# Shaping a helical minibinder against an Hpt domain-containing protein

The target, an Hpt domain-containing protein from Lewinellaceae (possibly a single domain of it): MVTKNYQHINLTYLDLMTDGDPETRNTLLDLLVEELQTVPAQLREAFERSEWVAALGIAHKMKSSLAFVGNDELIRSNQALWQGLHEKRDPAGLAVHLDALERLSPLAEAELLKEKKSQ

The starting design, a 90-residue minibinder: SIKDEIKKVVKKVEPVLEEAKKAVEGKLNAGPTPQSIKDAIIVEQIKGAADFAKRASEATNNPKTLRVLLKFLKLQLRKAKRQLKKVLSQ

Folding the sequences together gives this model.
């Protein structure tokens, strides 16, 4: 039996939501993978175009998704980004949080994909 | 349809969470306490869980999955109502 010892995801909350149904679990893993693949680029594009209302909305959507990914550093980085945008802080000072999202999202995505294959 | 039932539950959850958020914000504005901070975190957790379940229900037509999501959303509605009552009771 393969021991599941992930560094970048924690699926405890997802498993509570899915209540032991493998079809539901797979659907939600697919959704999380898609969001990790697409959202950091969407945030970067919004930053490059100075579209702060759009960036705030994207970061807000990610709050719920990242809770089910269960990566604390992603959660904290997204929260800091959302908070800074909400408070209208200087975007140059927020770039470090976006950099963290871009760095960590592929690592979490890879572990979600590994989890899907092991099912 | 199961999707119609999900929409009905979401329409019930959202105003309860909005009222809970307003009640907690009032307590935070009067001076944050460990309890009012904890209550705010719980409201945000329930909101996030319900938002994700709603988005997941929009991504599938599988009736079995929709029933699991509906069950989870009904749980979030119960938790939201309990949290609102708790916050209002002082």
């Amino acid at each position: 039996m393969v021991t599941k010892n992930y560094q970048h995801i924690n699926l405890t909350y997802l498993d509570l939501m899915t209540d032991g149904d493998p079809e539901t679990r797979n659907t939600l893993l697919d959704l999380l993978v898609e969001e990790l693949q697409t959202v950091p680029a969407q945030l970067r594009e919004a930053f490059e175009r100075s579209e702060w209302v759009a960036a705030l909305g994207i970061a807000h959507k990610m709050k719920s998704s990242l809770a089910f990914v269960g990566n604390d550093e992603l959660i904290r980085s997204n929260q800091a980004l959302w908070q800074g945008l909400h408070e209208k802080r200087d975007p140059a000072g927020l770039a470090v949080h976006l950099d963290a999202l871009e760095r960590l999202s592929p690592l979490a995505e890879a572990e979600l994909l590994k989890e899907k294959k092991s099912q | 349809s199961i999707k119609d039932e999900i929409k009905k539950v979401v329409k019930k959850v959202e105003p309860v969470l909005e009222e809970a958020k307003k009640a907690v914000e009032g307590k935070l504005n009067a001076g944050p306490t460990p309890q009012s901070i904890k209550d705010a975190i719980i409201v945000e957790q329930i909101k996030g869980a319900a938002d994700f379940a709603k988005r997941a229900s929009e991504a599938t037509n599988n009736p079995k999955t929709l029933r699991v999501l509906l069950k989870f959303l009904k749980l979030q509605l119960r938790k939201a109502k309990r949290q609102l009552k708790k916050v209002l009771s002082q």

The site is mostly helical. Target Tyr13, Leu16, Met17, Leu28, Leu31, Leu32 and Phe68 offer nonpolar surface, while target Asp19, Asp21, Glu23 and Glu35 supply negative charge. The binder faces them with helices 2 and 3. All structures and binding effects described here come from computation, and none is a laboratory measurement.

Each variant is made from, and compared with, the working design, meaning the best one so far. Residues belong to the binder unless identified as the target's.

## The nonpolar face of helix 2

The first variant, p.Ala53Leu/p.Ala80Leu, improves the modelled interface and becomes the working design. Neither Leu53 in helix 2 nor Leu80 in helix 3 holds a lasting contact with the target. The binder shifts, bringing Gln45 against target Tyr13 and Met17, while Phe52 leaves target Met17 and Lys64 leaves target Asp21. The benefit is probably indirect and cannot be assigned to either substitution here.

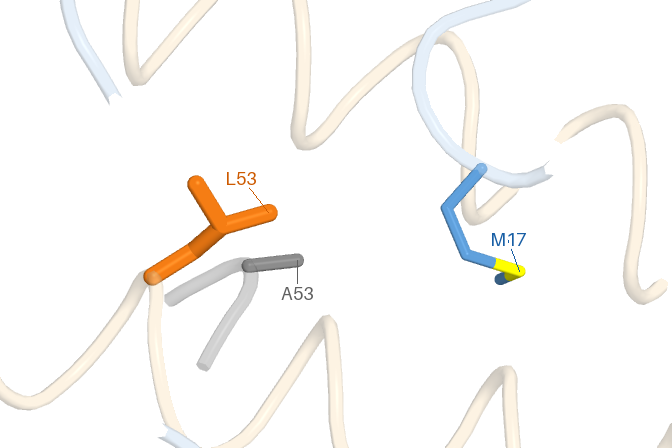
Close-up of p.Ala53Leu with target Met17, showing the old side chain in gray, the new one in orange and the target residue in blue. Throughout, dashed lines are the polar contacts of just the one model drawn; the discussion ignores those that don't recur across predictions.

With p.Phe52Met/p.Lys79Arg, the modelled interface deteriorates sharply. Met52 retains much of the ring's nonpolar packing, including that with target Leu28, Leu31 and Phe68. In helix 3, Lys79 hydrogen-bonds to the target's Leu16 backbone, lies against its Met17 and pairs with its Asp19, whereas Arg79 only grazes target Tyr13 as the binder moves. Either substitution could be responsible, and neither is kept.

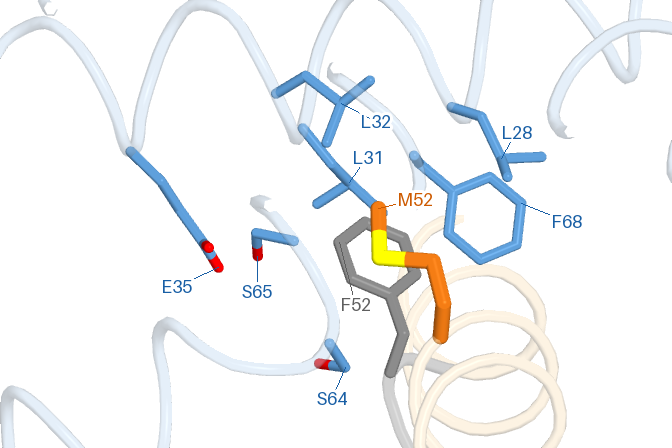
The p.Phe52Met substitution with target Leu28, Leu31, Leu32 and Phe68.

## Helix 3 beside target residues 16 to 19

For p.Leu75Arg, the result is a large deterioration. Leu75 rests against target Thr18 and Asp19, but Arg75 finds no stable partner, and the binder is displaced. A nearby carboxylate does not guarantee a salt bridge, and compact nonpolar packing seems to suit this spot better.

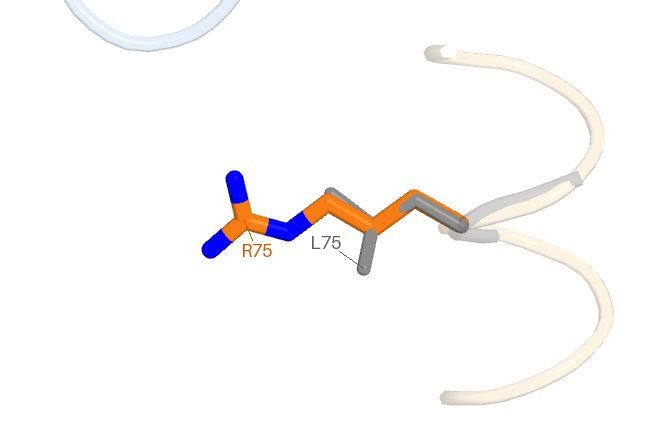
The p.Leu75Arg substitution, with the old binder superimposed on the new pose.

The substitution p.Lys79Thr makes the modelled interface much worse. The lysine's contacts with target Leu16, Met17 and Asp19 vanish, and in the altered pose Gln45 also loses its packing. Threonine presumably lacks both the reach and the charge needed here.

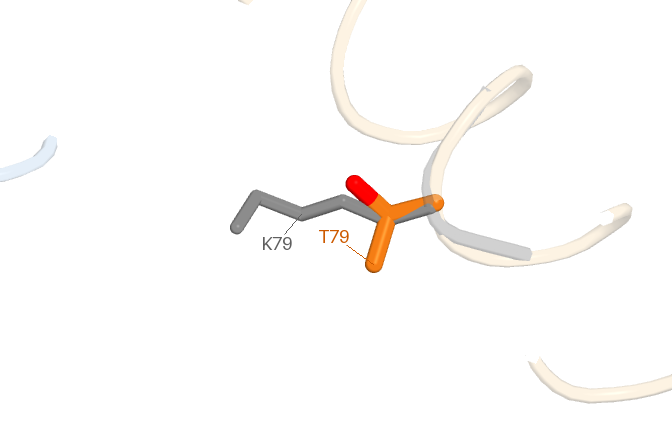
The p.Lys79Thr substitution, with the old binder overlaid on the new pose.

Under p.Gln76Trp, the modelled interface deteriorates greatly. A hydrogen bond from Gln76 to the backbone of target Met17 gives way to packing against that residue. Phe72 also loses target Phe68, and Leu75 loses target Thr18, suggesting that the bulky indole disturbs its neighbours. The working design remains p.Ala53Leu/p.Ala80Leu.

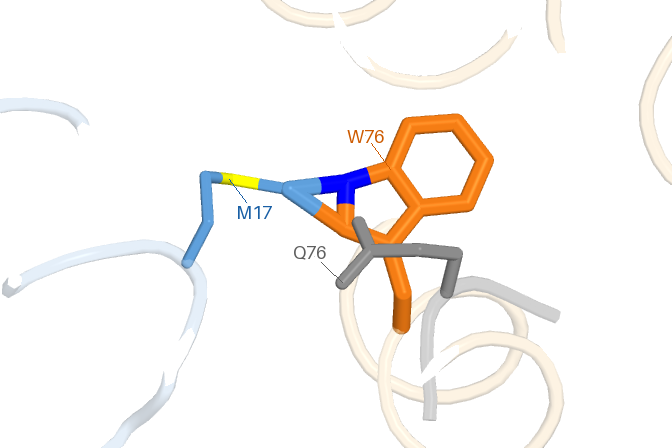
The p.Gln76Trp substitution beside target Met17.

## Helix 2 beside target Leu31

With p.Ala56Lys, the modelled interface improves, and the substitution is carried forward. Ala56 scarcely reaches target Leu31. Lys56 lies against that leucine and forms salt bridges with target Glu34 and Glu35. Lysine appears well matched to this boundary, offering a hydrocarbon stem to the nonpolar surface and a charged tip to the acids.

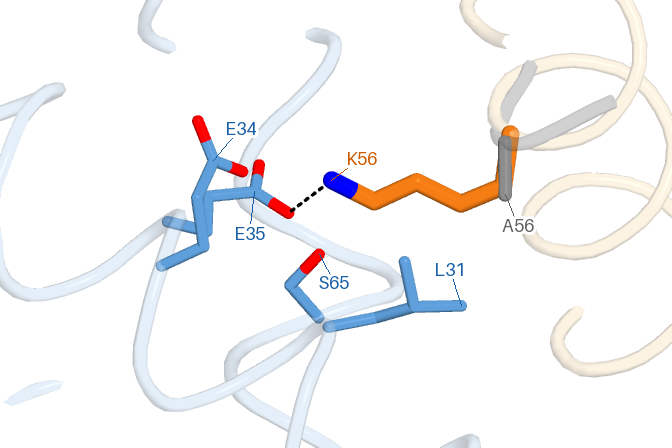
The p.Ala56Lys substitution with target Leu31, Glu34, Glu35 and Ser65.

## Along the face of helix 3

The variant p.Gln76Met leaves the modelled interface essentially unchanged and is not adopted. Methionine exchanges the hydrogen bond to target Met17 for packing, and Ala49 also meets that residue. The bond therefore looks replaceable, which points to size or shape as tryptophan's problem.

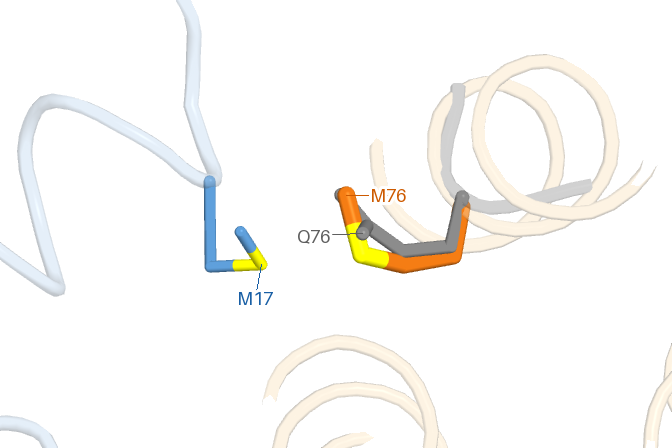
The p.Gln76Met substitution beside target Met17.

Introducing p.Val68Leu causes the modelled interface to deteriorate, so valine stays. Val68 fits against target Glu23, Thr24 and Thr27. Leucine loses target Thr24, and the salt bridge from Lys71 to target Glu23 disappears. The shorter, beta-branched side chain probably fits this surface more closely.

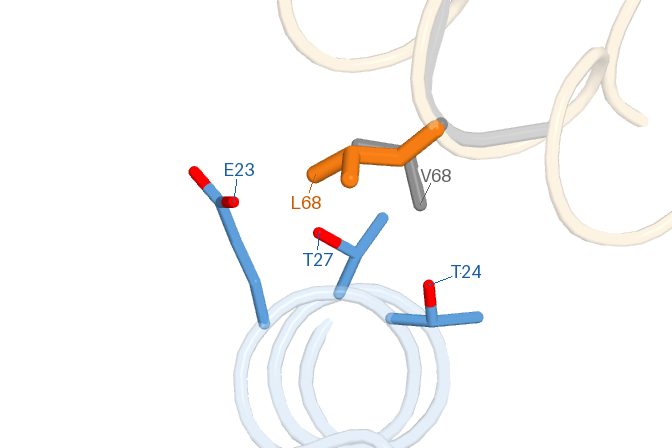
The p.Val68Leu substitution with target Glu23, Thr24 and Thr27.

When p.Gln76Trp is repeated with Lys56 present, the deterioration is again large. This time the indole gives up glutamine's hydrogen bond while hardly touching target Met17, and Leu75 parts from target Asp19. A similar result in both backgrounds supports the inference that tryptophan is too bulky here.

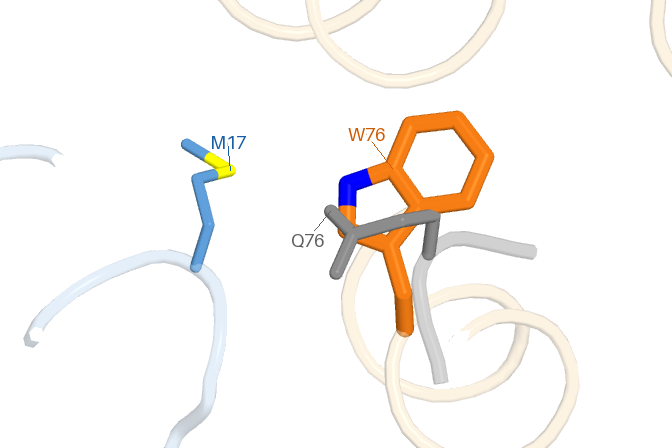
Close-up of p.Gln76Trp with target Met17.

The modelled interface deteriorates with p.Phe72Tyr, which is set aside. Phe72 nestles among target Met17, Thr18, Thr24, Leu28 and Phe68. Tyrosine adds a hydrogen bond to the target's Met17 backbone but loses its Phe68, while Leu75 and Lys79 both lose packing. The new bond apparently does not repay the cost of accommodating the hydroxyl.

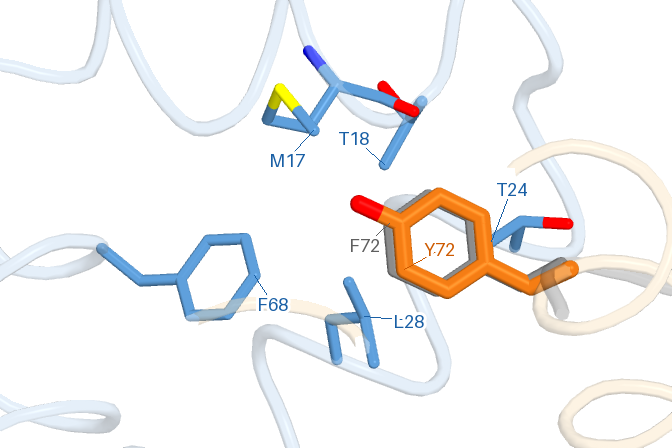
The p.Phe72Tyr substitution among target Met17, Thr18, Thr24, Leu28 and Phe68.

## Around the target's leucine patch

The helix 2 pair p.Gln45Ile/p.Phe52Val brings a severe deterioration and is discarded. In the working design, Gln45 meets target Tyr13 and Met17, and Phe52 covers target Leu28, Leu31, Leu32, Ser64, Ser65 and Phe68. The variant cannot be placed reliably on the target, so its contacts are unknown. Removing the broad ring is a plausible cause, but Ile45 may contribute.

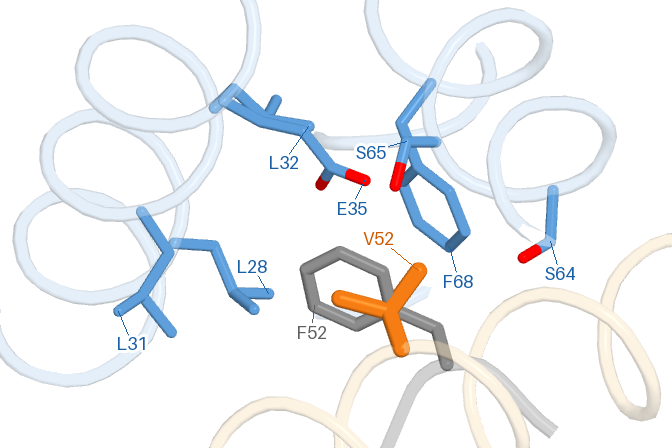
The p.Phe52Val substitution with target Leu28, Leu31, Leu32 and Phe68.

The reversion p.Leu53Ala improves the modelled interface and enters the working design. Neither side chain engages the target steadily, and although Ala49 gains packing against target Met17, the contacts offer little explanation. The result suggests that Leu80 supplied the first variant's benefit, though that substitution has not been tested alone.

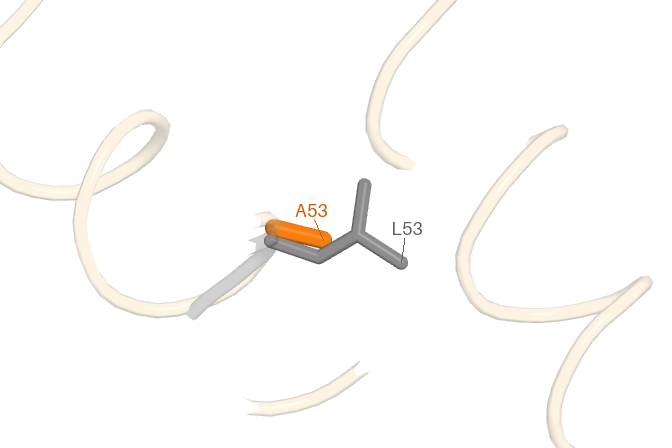
Close-up of p.Leu53Ala in the binder.

With p.Val68Lys/p.Leu69Asp in helix 3, the modelled interface deteriorates drastically, and the pair is dropped. No dependable arrangement of the complex emerges. Charges replace both Val68, seated against target Glu23, Thr24 and Thr27, and Leu69, at the fringe of target Leu28 and Leu31. Burying either charge could be costly, and aspartate also tends to weaken helices.

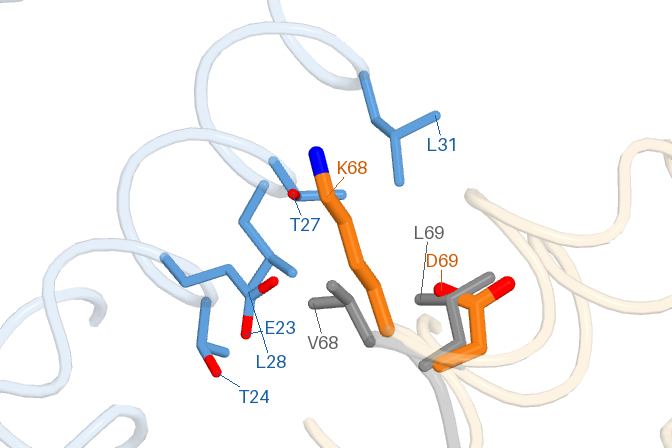
The p.Val68Lys/p.Leu69Asp variant overlaid on the earlier pose, with target Glu23, Thr24, Thr27, Leu28 and Leu31.

## The flanks of the helix 2 contact

A large deterioration follows p.Ile46Arg, so isoleucine is retained. Ile46 leans against target Met17, whereas the arginine variant has no trustworthy predicted placement. A long, charged side chain is probably a poor partner for this nonpolar spot.

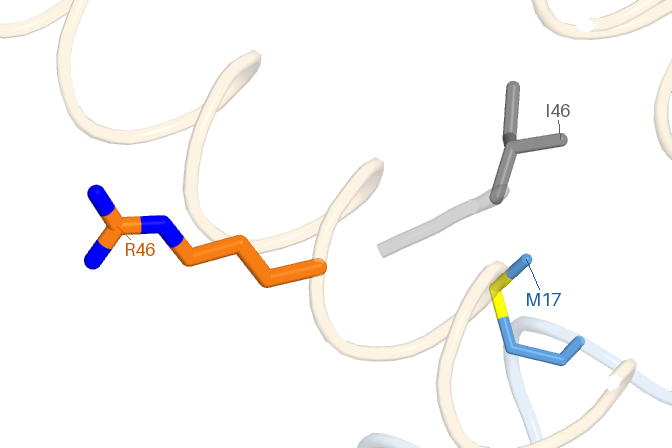
The p.Ile46Arg variant overlaid on the earlier pose, with target Met17.

The pair p.Ile42Tyr/p.Gly48Gln leaves the modelled interface about level and is not taken forward. Ile42 has no lasting target contact, and Gly48 merely brushes target Tyr13 and Ser64. Tyr42 reaches target Leu16 and Met17, and Gln48 meets target Lys63. Extra contacts thus need not strengthen predicted binding.

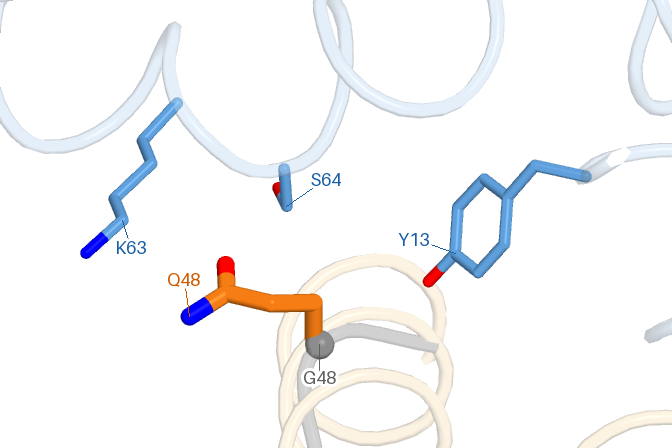
The p.Gly48Gln substitution with target Tyr13, Lys63 and Ser64.

With p.Lys56Met, the modelled interface deteriorates steeply, and lysine stays. Methionine keeps contact with target Leu31 and adds target Leu28, but cannot form the salt bridge to target Glu35. The binder shifts, loosening helix 2 from target Tyr13 and Met17. Together with lysine's advantage over alanine, this implies that charge matters at position 56.

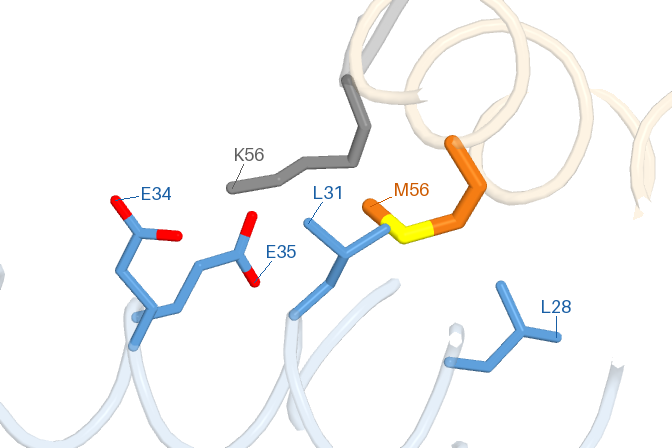
The p.Lys56Met substitution with target Leu28, Leu31, Glu34 and Glu35.

The substitution p.Gln45Asn makes no appreciable difference, and glutamine is kept. Both residues lie against target Tyr13 and Met17 and hydrogen-bond to that tyrosine through their own backbone. The shorter amide appears sufficient.

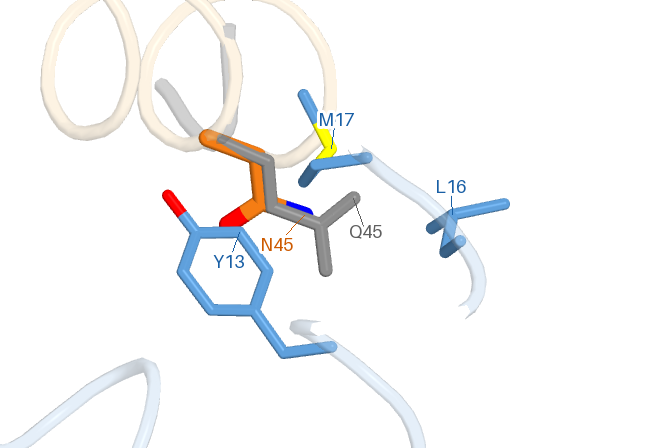
The p.Gln45Asn substitution with target Tyr13, Leu16 and Met17.

## The whole interface

The best design overall is the starting sequence with p.Ala56Lys/p.Ala80Leu: SIKDEIKKVVKKVEPVLEEAKKAVEGKLNAGPTPQSIKDAIIVEQIKGAADFAKRKSEATNNPKTLRVLLKFLKLQLRKLKRQLKKVLSQ

Its modelled interface is greatly improved over the start and is predicted with confidence.

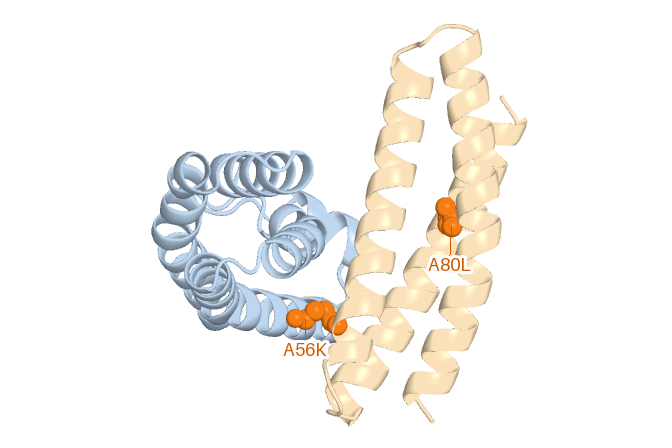
The final complex, with the target in pale blue, the binder in pale orange and the side chains of p.Ala56Lys/p.Ala80Leu as orange spheres.

The predictions favor a closely fitted nonpolar centre, with Phe52 on the target's leucine patch, Phe72 among its Met17, Leu28 and Phe68, and aliphatic side chains at Ile46, Val68 and Leu75. Around this centre they favor long, positive side chains that reach the acids, especially Lys56 at target Glu35 and Lys79 at target Asp19. Arg55 and Lys71 also form salt bridges, although neither is varied. Away from direct contact, the preferred combination is Ala53 with Leu80.

Position 45 accepts either amide, and position 76 accepts glutamine or methionine. The predictions argue against arginine at 46 or 75, removal of the lysine at 56 or 79, and the added bulk of leucine at 68, tyrosine at 72 or tryptophan at 76.